The target was large ribosomal subunit protein uL18 from Silvanigrellales.

Target sequence: MYRLINRKRIRQLRKMRFWRRRSSDLTKPRLCIFKSNRHIQAQVIDDVKGIVVACASSIEADMKSTGLRGKTMALKVGSLVAERAKNAGVSSVVFDRNGFTYHGRVQVLADSAREAGLQF

Starting minibinder sequence: SEEEFREYVRRMRRRLRRRLMRAIRRLRRQLREGDSGLSPEEIQYILIMIQVIKWPLQMIQDMLDDEEGTEEEIQMIIDNIQMNLRRIEEFLQ

This is the structural model for those sequences.
């Protein structure tokens, strides 16, 4: 048995994400957040060029060495991605939670990025 | 089913990791031979993007080990890795 997933289901999941984004301003980069129980990261993505212009992650060696966890780590990741985005010439983004609930660590990261000067 | 999706994720993670390792080997070969056609800026970007891809690959493995994450959350991470891999593969062609 070598195939266990329904390709139609994958296509449906991607279609749902596409429809969620239709009202977004596509000329601005997206601030995207990804998380697991252990980690959180953020990427600022230019969809027109298909590149990541800034990224920050709790997995980075410098971030791991801090020993920070939870919301405190999310705060630092948010501030770091905002600084890196500004250094790359991006100050205004569209927030894309990528299906993650907007509270907890996701909210702390987003608030921290906004406080560091990223507009969204 | 949930079991079917998790097996898909395991298979996809393996495939994406192999593509990343192939891209790393290709970059190393081009740099060693000194004939890449890549600017120093492009090389630096590819090096950064290798890390940007490694982090979500680890995140997926953690999510598999912890049996966590919705199908939407995991598929979004997979799609992100695919996008970034395609970009660096284009630089290395």
């Amino acid at each position: 048995m070598y195939r266990l997933i329904n390709r139609k289901r994958i296509r449906q999941l991607r279609k749902m994400r596409f429809w969620r984004r239709r009202s977004s301003d596509l000329t601005k980069p997206r601030l995207c957040i990804f998380k697991s129980n252990r980690h959180i990261q953020a990427q600022v993505i230019d969809d027109v060029k298909g590149i990541v212009v800034a990224c920050a992650s709790s997995i980075e060696a410098d971030m791991k060495s801090t020993g920070l966890r939870g919301k405190t780590m999310a705060l630092k990741v948010g501030s770091l991605v905002a600084e890196r985005a500004k250094n790359a010439g991006v100050s205004s983004v569209v927030f894309d939670r990528n299906g993650f609930t907007y509270h907890g660590r996701v909210q702390v990261l987003a608030d921290s990025a906004r406080e560091a000067g990223l507009q969204f | 089913s949930e079991e079917e999706f998790r097996e898909y994720v395991r298979r996809m993670r393996r495939r994406l990791r192999r593509r990343l390792m192939r891209a790393i080997r290709r970059l190393r070969r081009q740099l060693r031979e000194g004939d890449s056609g890549l600017s120093p800026e492009e090389i630096q970007y590819i090096l950064i993007m290798i890390q940007v891809i490694k982090w979500p690959l680890q995140m997926i493995q953690d999510m598999l080990d912890d049996e966590e994450g919705t199908e939407e959350e995991i598929q979004m991470i997979i799609d992100n890795i695919q996008m970034n891999l395609r970009r660096i593969e284009e630089f290395l062609q």

All structures and effects on binding described here were predicted, and none rests on measurement.

The first variant, Y45F+E73V, left predicted binding essentially unchanged, and the starting sequence remained the working design. In the binder's second helix, F45 kept the tyrosine's contact with target I51 but lacked the hydroxyl that had hydrogen-bonded to the backbone of target V52. In the third helix, V73 lay against target F100, as the glutamate had. Neither polar group appeared essential.

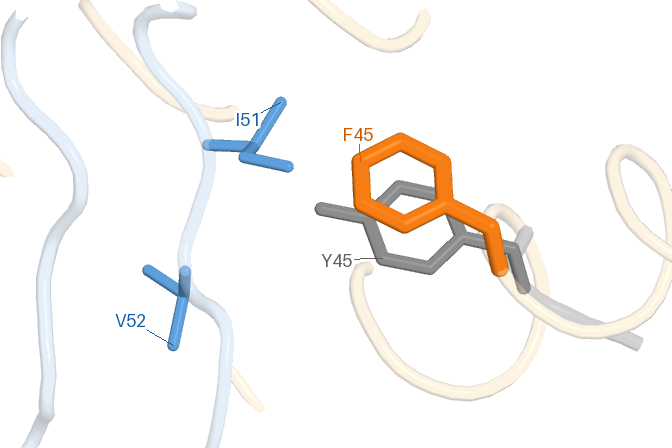
Y45F near target I51 and V52, with the old side chain in gray, the new one in orange and target residues in blue. Dashes in these pictures mark polar contacts in a single prediction; the text goes by what most predictions agree on, which may be fewer bonds.

M59V+N80I was predicted to impair binding and was set aside. M59, in the second helix, had reached target F34, K35, H39 and I40, whereas the shorter valine met K35 and Q41. In the third helix, I80 touched target C32 and F34 but could not reproduce the asparagine's hydrogen bond to Q43. The binder also moved on the target. Either the reduced reach or the lost hydrogen bond could have been responsible.

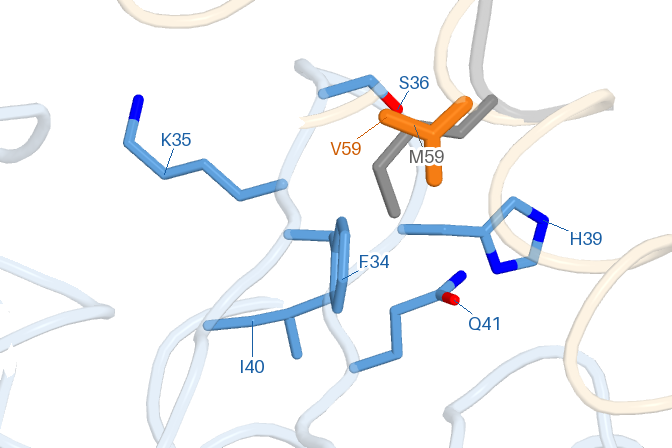
M59V with target F34, K35, S36, H39, I40 and Q41.

E71Q made no appreciable difference to predicted binding and was not kept. E71, early in the third helix, had formed a salt bridge with target R9. The neutral glutamine found no stable partner and the binder settled differently, suggesting that this charge pair was dispensable.

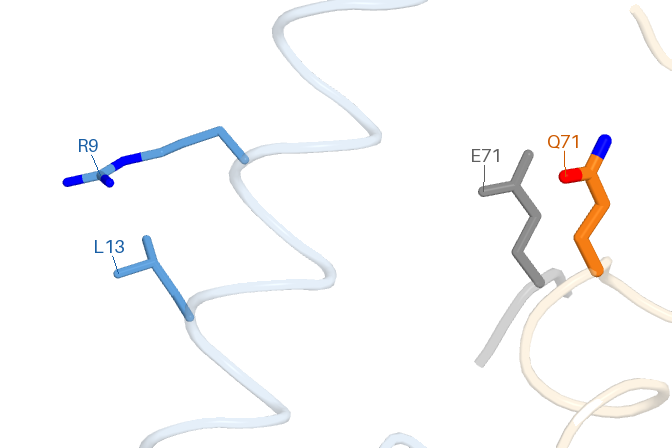
E71Q beside target R9 and L13.

The W55H+E71Q variant was far less likely to bind, by the model, and was discarded. No reliable bound arrangement emerged. W55, in the second helix, had lain across target Q41, C55, S57, I59 and E60. Because E71Q alone had been tolerated, the smaller, more polar histidine was the probable cause, although its contacts could not be assessed.

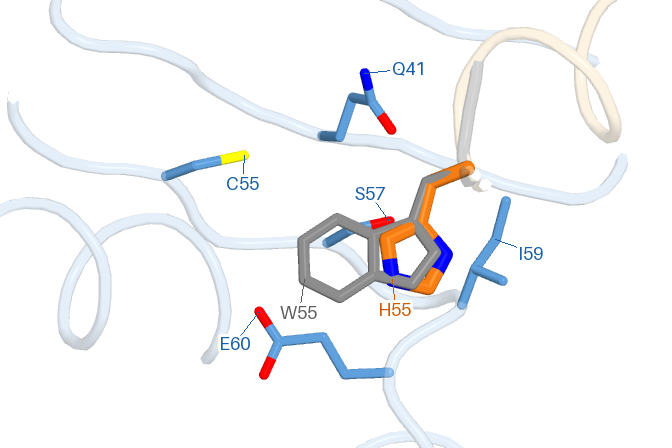
W55H laid onto the earlier design's pose, with target Q41, C55, S57, I59 and E60.

W55G was predicted to improve binding, and this variant became the working design. Glycine gave up the tryptophan's broad contact and only grazed target Q41 and I59. However, the backbone of binder V52 gained a hydrogen bond to target Q41, and binder Y8 gained contacts with target Y2 and N6, while binder I77 left target F34. Removing the side chain may have let the second helix sit closer to the target's strands. Histidine would have offered neither that clearance nor the tryptophan's large nonpolar surface.

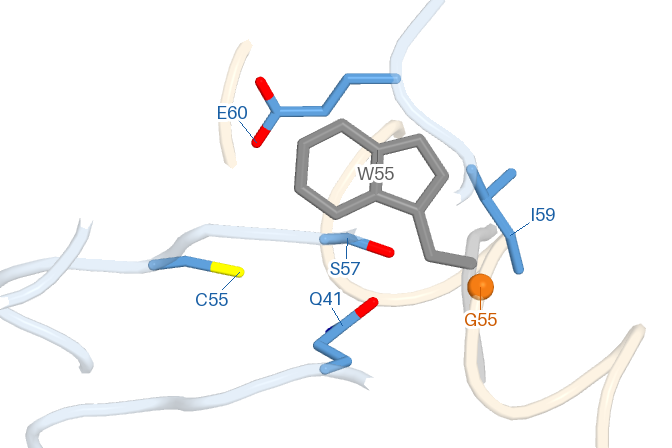
W55G with target Q41, C55, S57, I59 and E60.

With D62N+E73L, predicted binding diminished sharply, and the variant was dropped. The model could not place it with confidence. In the second helix, D62 had hydrogen-bonded to target S36 and formed a salt bridge with R38, while E73 had rested against target F100. Both replacements removed a negative charge facing an arginine-rich target. Valine had been tolerated at position 73, which cast some suspicion on D62N, but leucine is larger and the two effects were not separated.

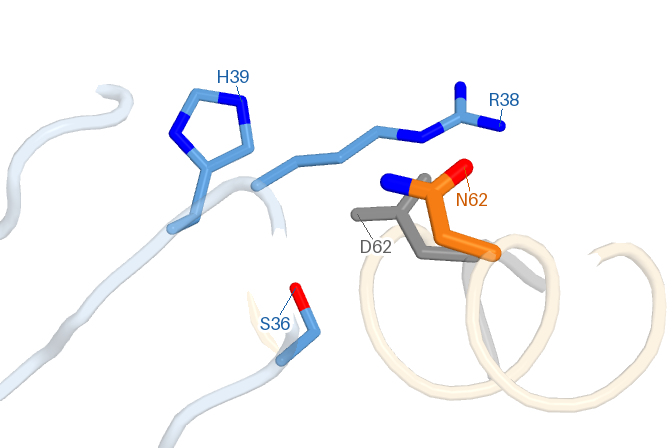
D62N laid onto the earlier design's pose, near target S36, R38 and H39.

N80H was predicted to impair binding severely and was not retained. Histidine preserved the asparagine's contact with target F34 and its hydrogen bond to Q43, so the local contacts did not explain the result. The binder did change position, losing the hydrogen bond from its Y45 to the backbone of target V52 and the contacts of its Y8 with target Y2 and N6. The ring may have been too bulky for a site suited to a compact amide.

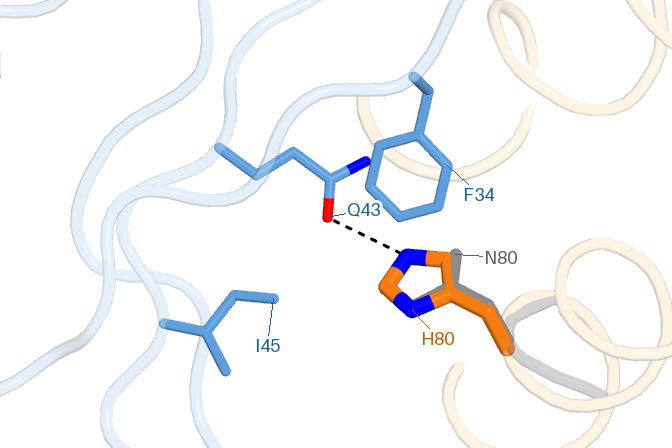
N80H with target F34, Q43 and I45, the old binder laid onto the new pose.

E73R made the binder much less likely to bind, by the model, and was rejected. The glutamate had contacted target F100, whereas the arginine variant yielded no dependable complex. Given the earlier tolerance of valine, loss of the acid alone seemed an insufficient explanation. A long, positive side chain may have crowded the site or been repelled by the basic target.

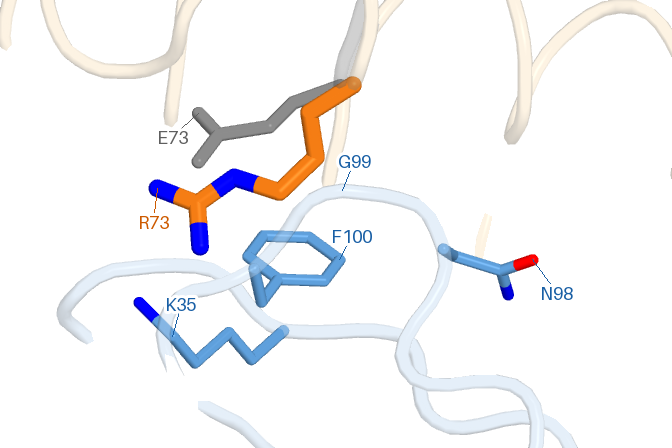
E73R laid onto the earlier design's pose, with target K35, N98, G99 and F100.

A large predicted impairment of binding followed Y45S+D66I, leaving the working design as it was. Serine lost both the tyrosine's contact with target I51 and its hydrogen bond to the backbone of target V52, and binder M49 also lost touch with that valine. At the other end of the second helix, I66 traded the aspartate's salt bridge with target R38 for a contact with N37. Since phenylalanine had been tolerated at position 45, the missing ring may have mattered, but so may the missing charge.

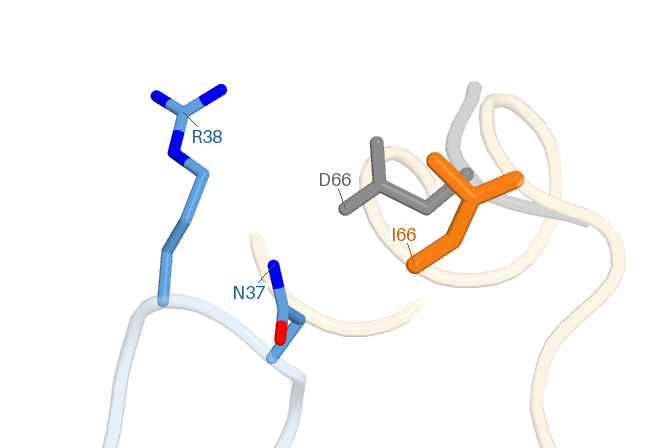
D66I beside target N37 and R38.

M59Q was predicted to diminish binding greatly and was not carried forward. Methionine had spread over target F34, K35, S36, H39, I40 and Q41, but with glutamine no credible binding position was found. The two side chains are similar in length, so the likely problem was burying a polar amide in a site that favored a nonpolar group.

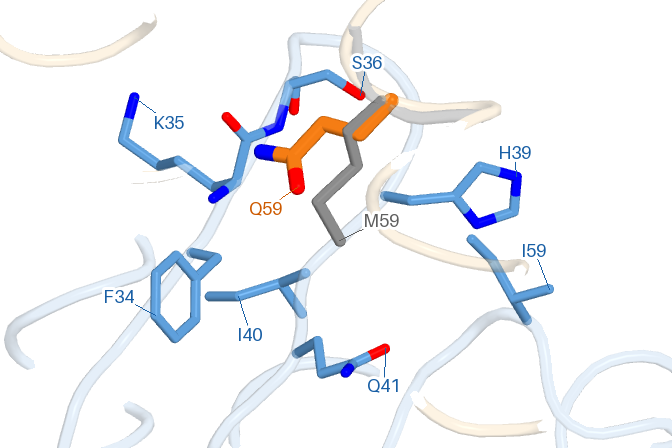
M59Q laid onto the earlier design's pose, among target F34, K35, S36, H39, I40, Q41 and I59.

The M49S+E72D variant was about as likely to bind as the working design, by the model, and was not adopted. Serine in the second helix lost the methionine's contact with target V52, and the shorter acid in the third helix lost the salt bridge to target R20. The binder moved, forming a salt bridge from its D35 to target K8 and a backbone hydrogen bond from its S36 to target R11. These may have offset the losses, although binder R26 also came near the like-charged R11.

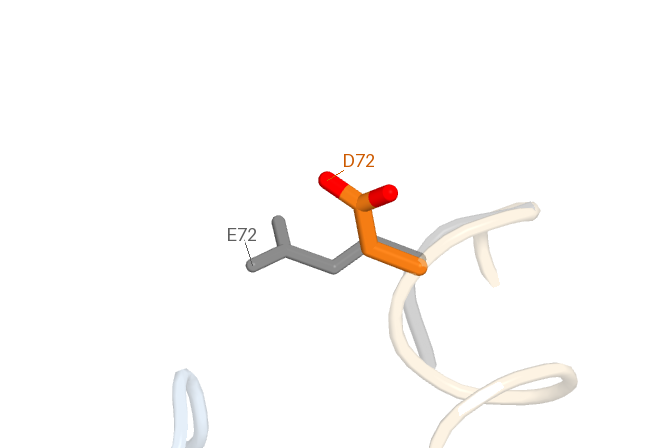
E72D with the old binder laid onto the new pose and no target residue close enough to be drawn.

For E4L+V52F, the model predicted strongly impaired binding, and neither replacement was kept. L4, in the first helix, retained the contact with target Y2 and added I5. Binder F52 kept its backbone hydrogen bond to target Q41 and its contact with C55, but left Q43 and extended toward A56, S57 and E60. The added contacts thus brought no net benefit. The large ring may have fitted poorly between the helix and the target's strands, though E4L could also have contributed.

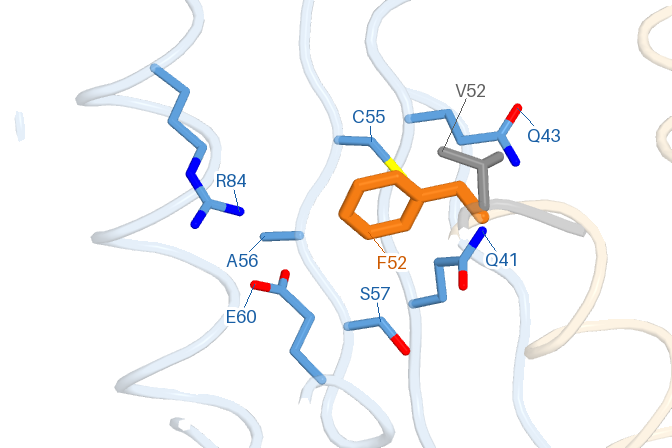
V52F with target Q41, Q43, C55, A56, S57, E60 and R84.

Y8F+R11M neither improved nor impaired predicted binding appreciably, so the working design stood. Both positions lay in the first helix. Y8 had contacted target Y2, N6 and I10, whereas F8 only brushed Y2. R11 had been marginally in contact with target Y2 and N6, and methionine made no lasting contact. These interactions with the target's N-terminal region apparently contributed little.

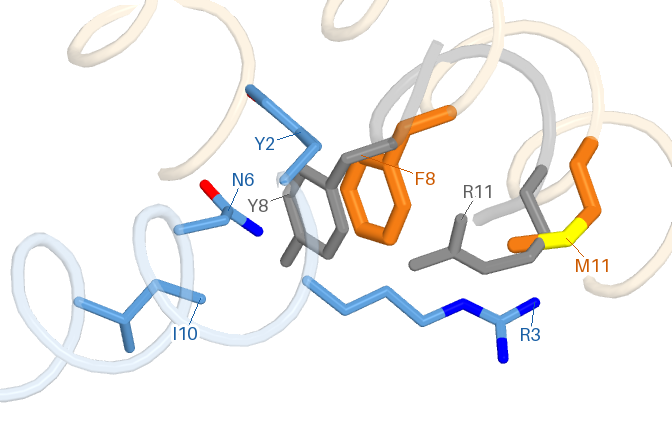
Y8F and R11M near target Y2, R3, N6 and I10.

Predicted binding also held level with Y8W+D79N, which was not taken forward. Tryptophan kept none of the tyrosine's contacts, and N79, in the third helix, lost the aspartate's salt bridges to target R14 and R17. As the binder repositioned, the bridges from its E71 and E72 to target R9 and R20 disappeared too. Such exposed charge pairs may be worth little because water competes for both partners.

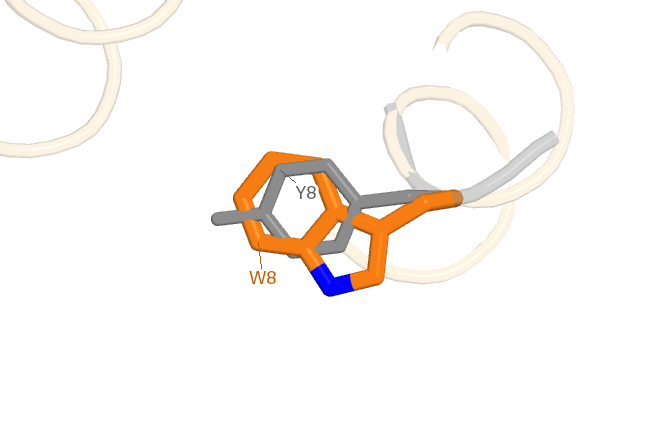
Y8W with the old binder laid onto the new pose and no target residue near enough to be drawn.

D65Q had no evident effect on predicted binding and was left out. Near the end of the second helix, both aspartate and glutamine only skimmed target R38, consistent with a peripheral position whose charge mattered little.

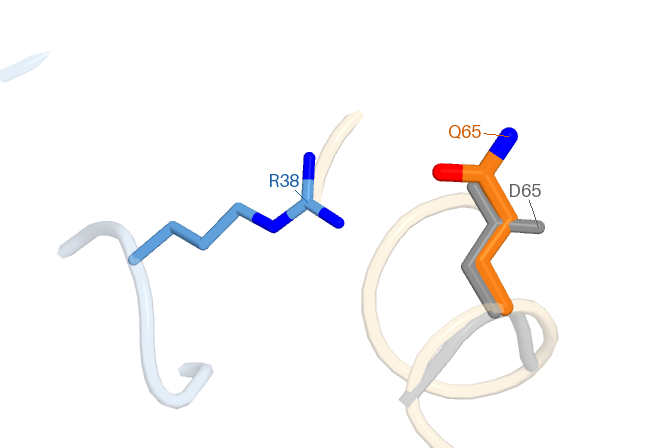
D65Q beside target R38.

V52A+M59I was predicted to boost binding, and both replacements entered the working design. Binder A52 kept the backbone hydrogen bond to target Q41, added one to Q43, and touched target Q43, V52 and C55. Binder I59 covered less than methionine had but kept a nonpolar side chain against target F34, K35 and S36. The binder shifted, bringing its I48 onto target V52 and its F91 onto target I51, while giving up the Y45 hydrogen bond and the D62 salt bridge. A closer approach permitted by alanine would fit the poor result with phenylalanine, but neither replacement was tested alone.

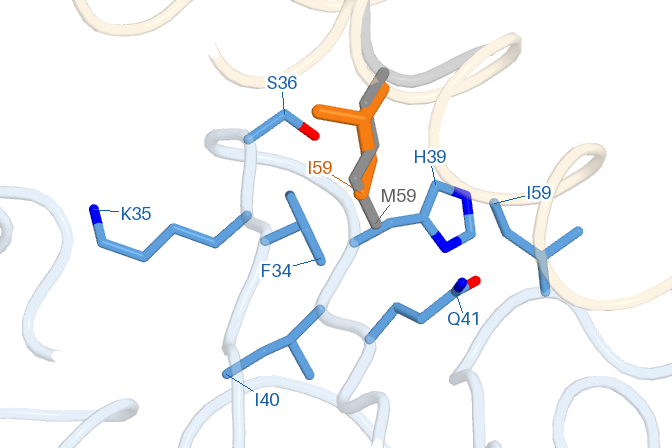
M59I with target F34, K35, S36, H39, I40, Q41 and I59.

I48L left the binder no more or less likely to bind, by the model, and was not retained. Leucine met target V52 and V53 from the second helix just as isoleucine had, suggesting that either aliphatic shape suited this hydrophobic patch.

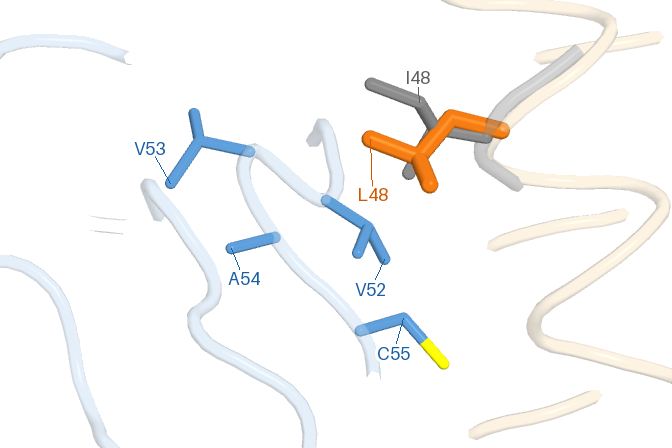
I48L with target V52, V53, A54 and C55.

The best design overall carried V52A+W55G+M59I and was far more likely to bind than the starting sequence, by the model, with a confidently predicted interface.

Final sequence: SEEEFREYVRRMRRRLRRRLMRAIRRLRRQLREGDSGLSPEEIQYILIMIQAIKGPLQIIQDMLDDEEGTEEEIQMIIDNIQMNLRRIEEFLQ

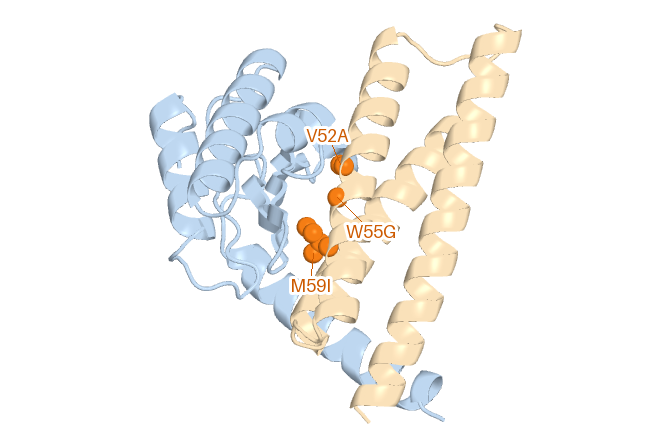
The final complex, with the target in pale blue, the binder in pale orange and side chains that differ from the start as orange spheres.

For this target, the predictions favor a second helix lying close against the strands, with small residues at binder positions 52 and 55 and backbone hydrogen bonds to target Q41 and Q43. They favor a nonpolar side chain at binder position 59 against target F34, K35 and S36, and a compact asparagine at position 80 beside target F34 and Q43. An aromatic ring at binder position 45 and an aliphatic group at 48 suit target I51, V52 and V53. The binder's acids at 62 and 66, near target S36 and R38, appear worth keeping, although neither was tested alone. The first helix's contacts and the third helix's salt bridges seem more flexible. The predictions argue against histidine at binder positions 55 and 80, glutamine at 59, arginine at 73 and, less certainly, a bulky ring at 52.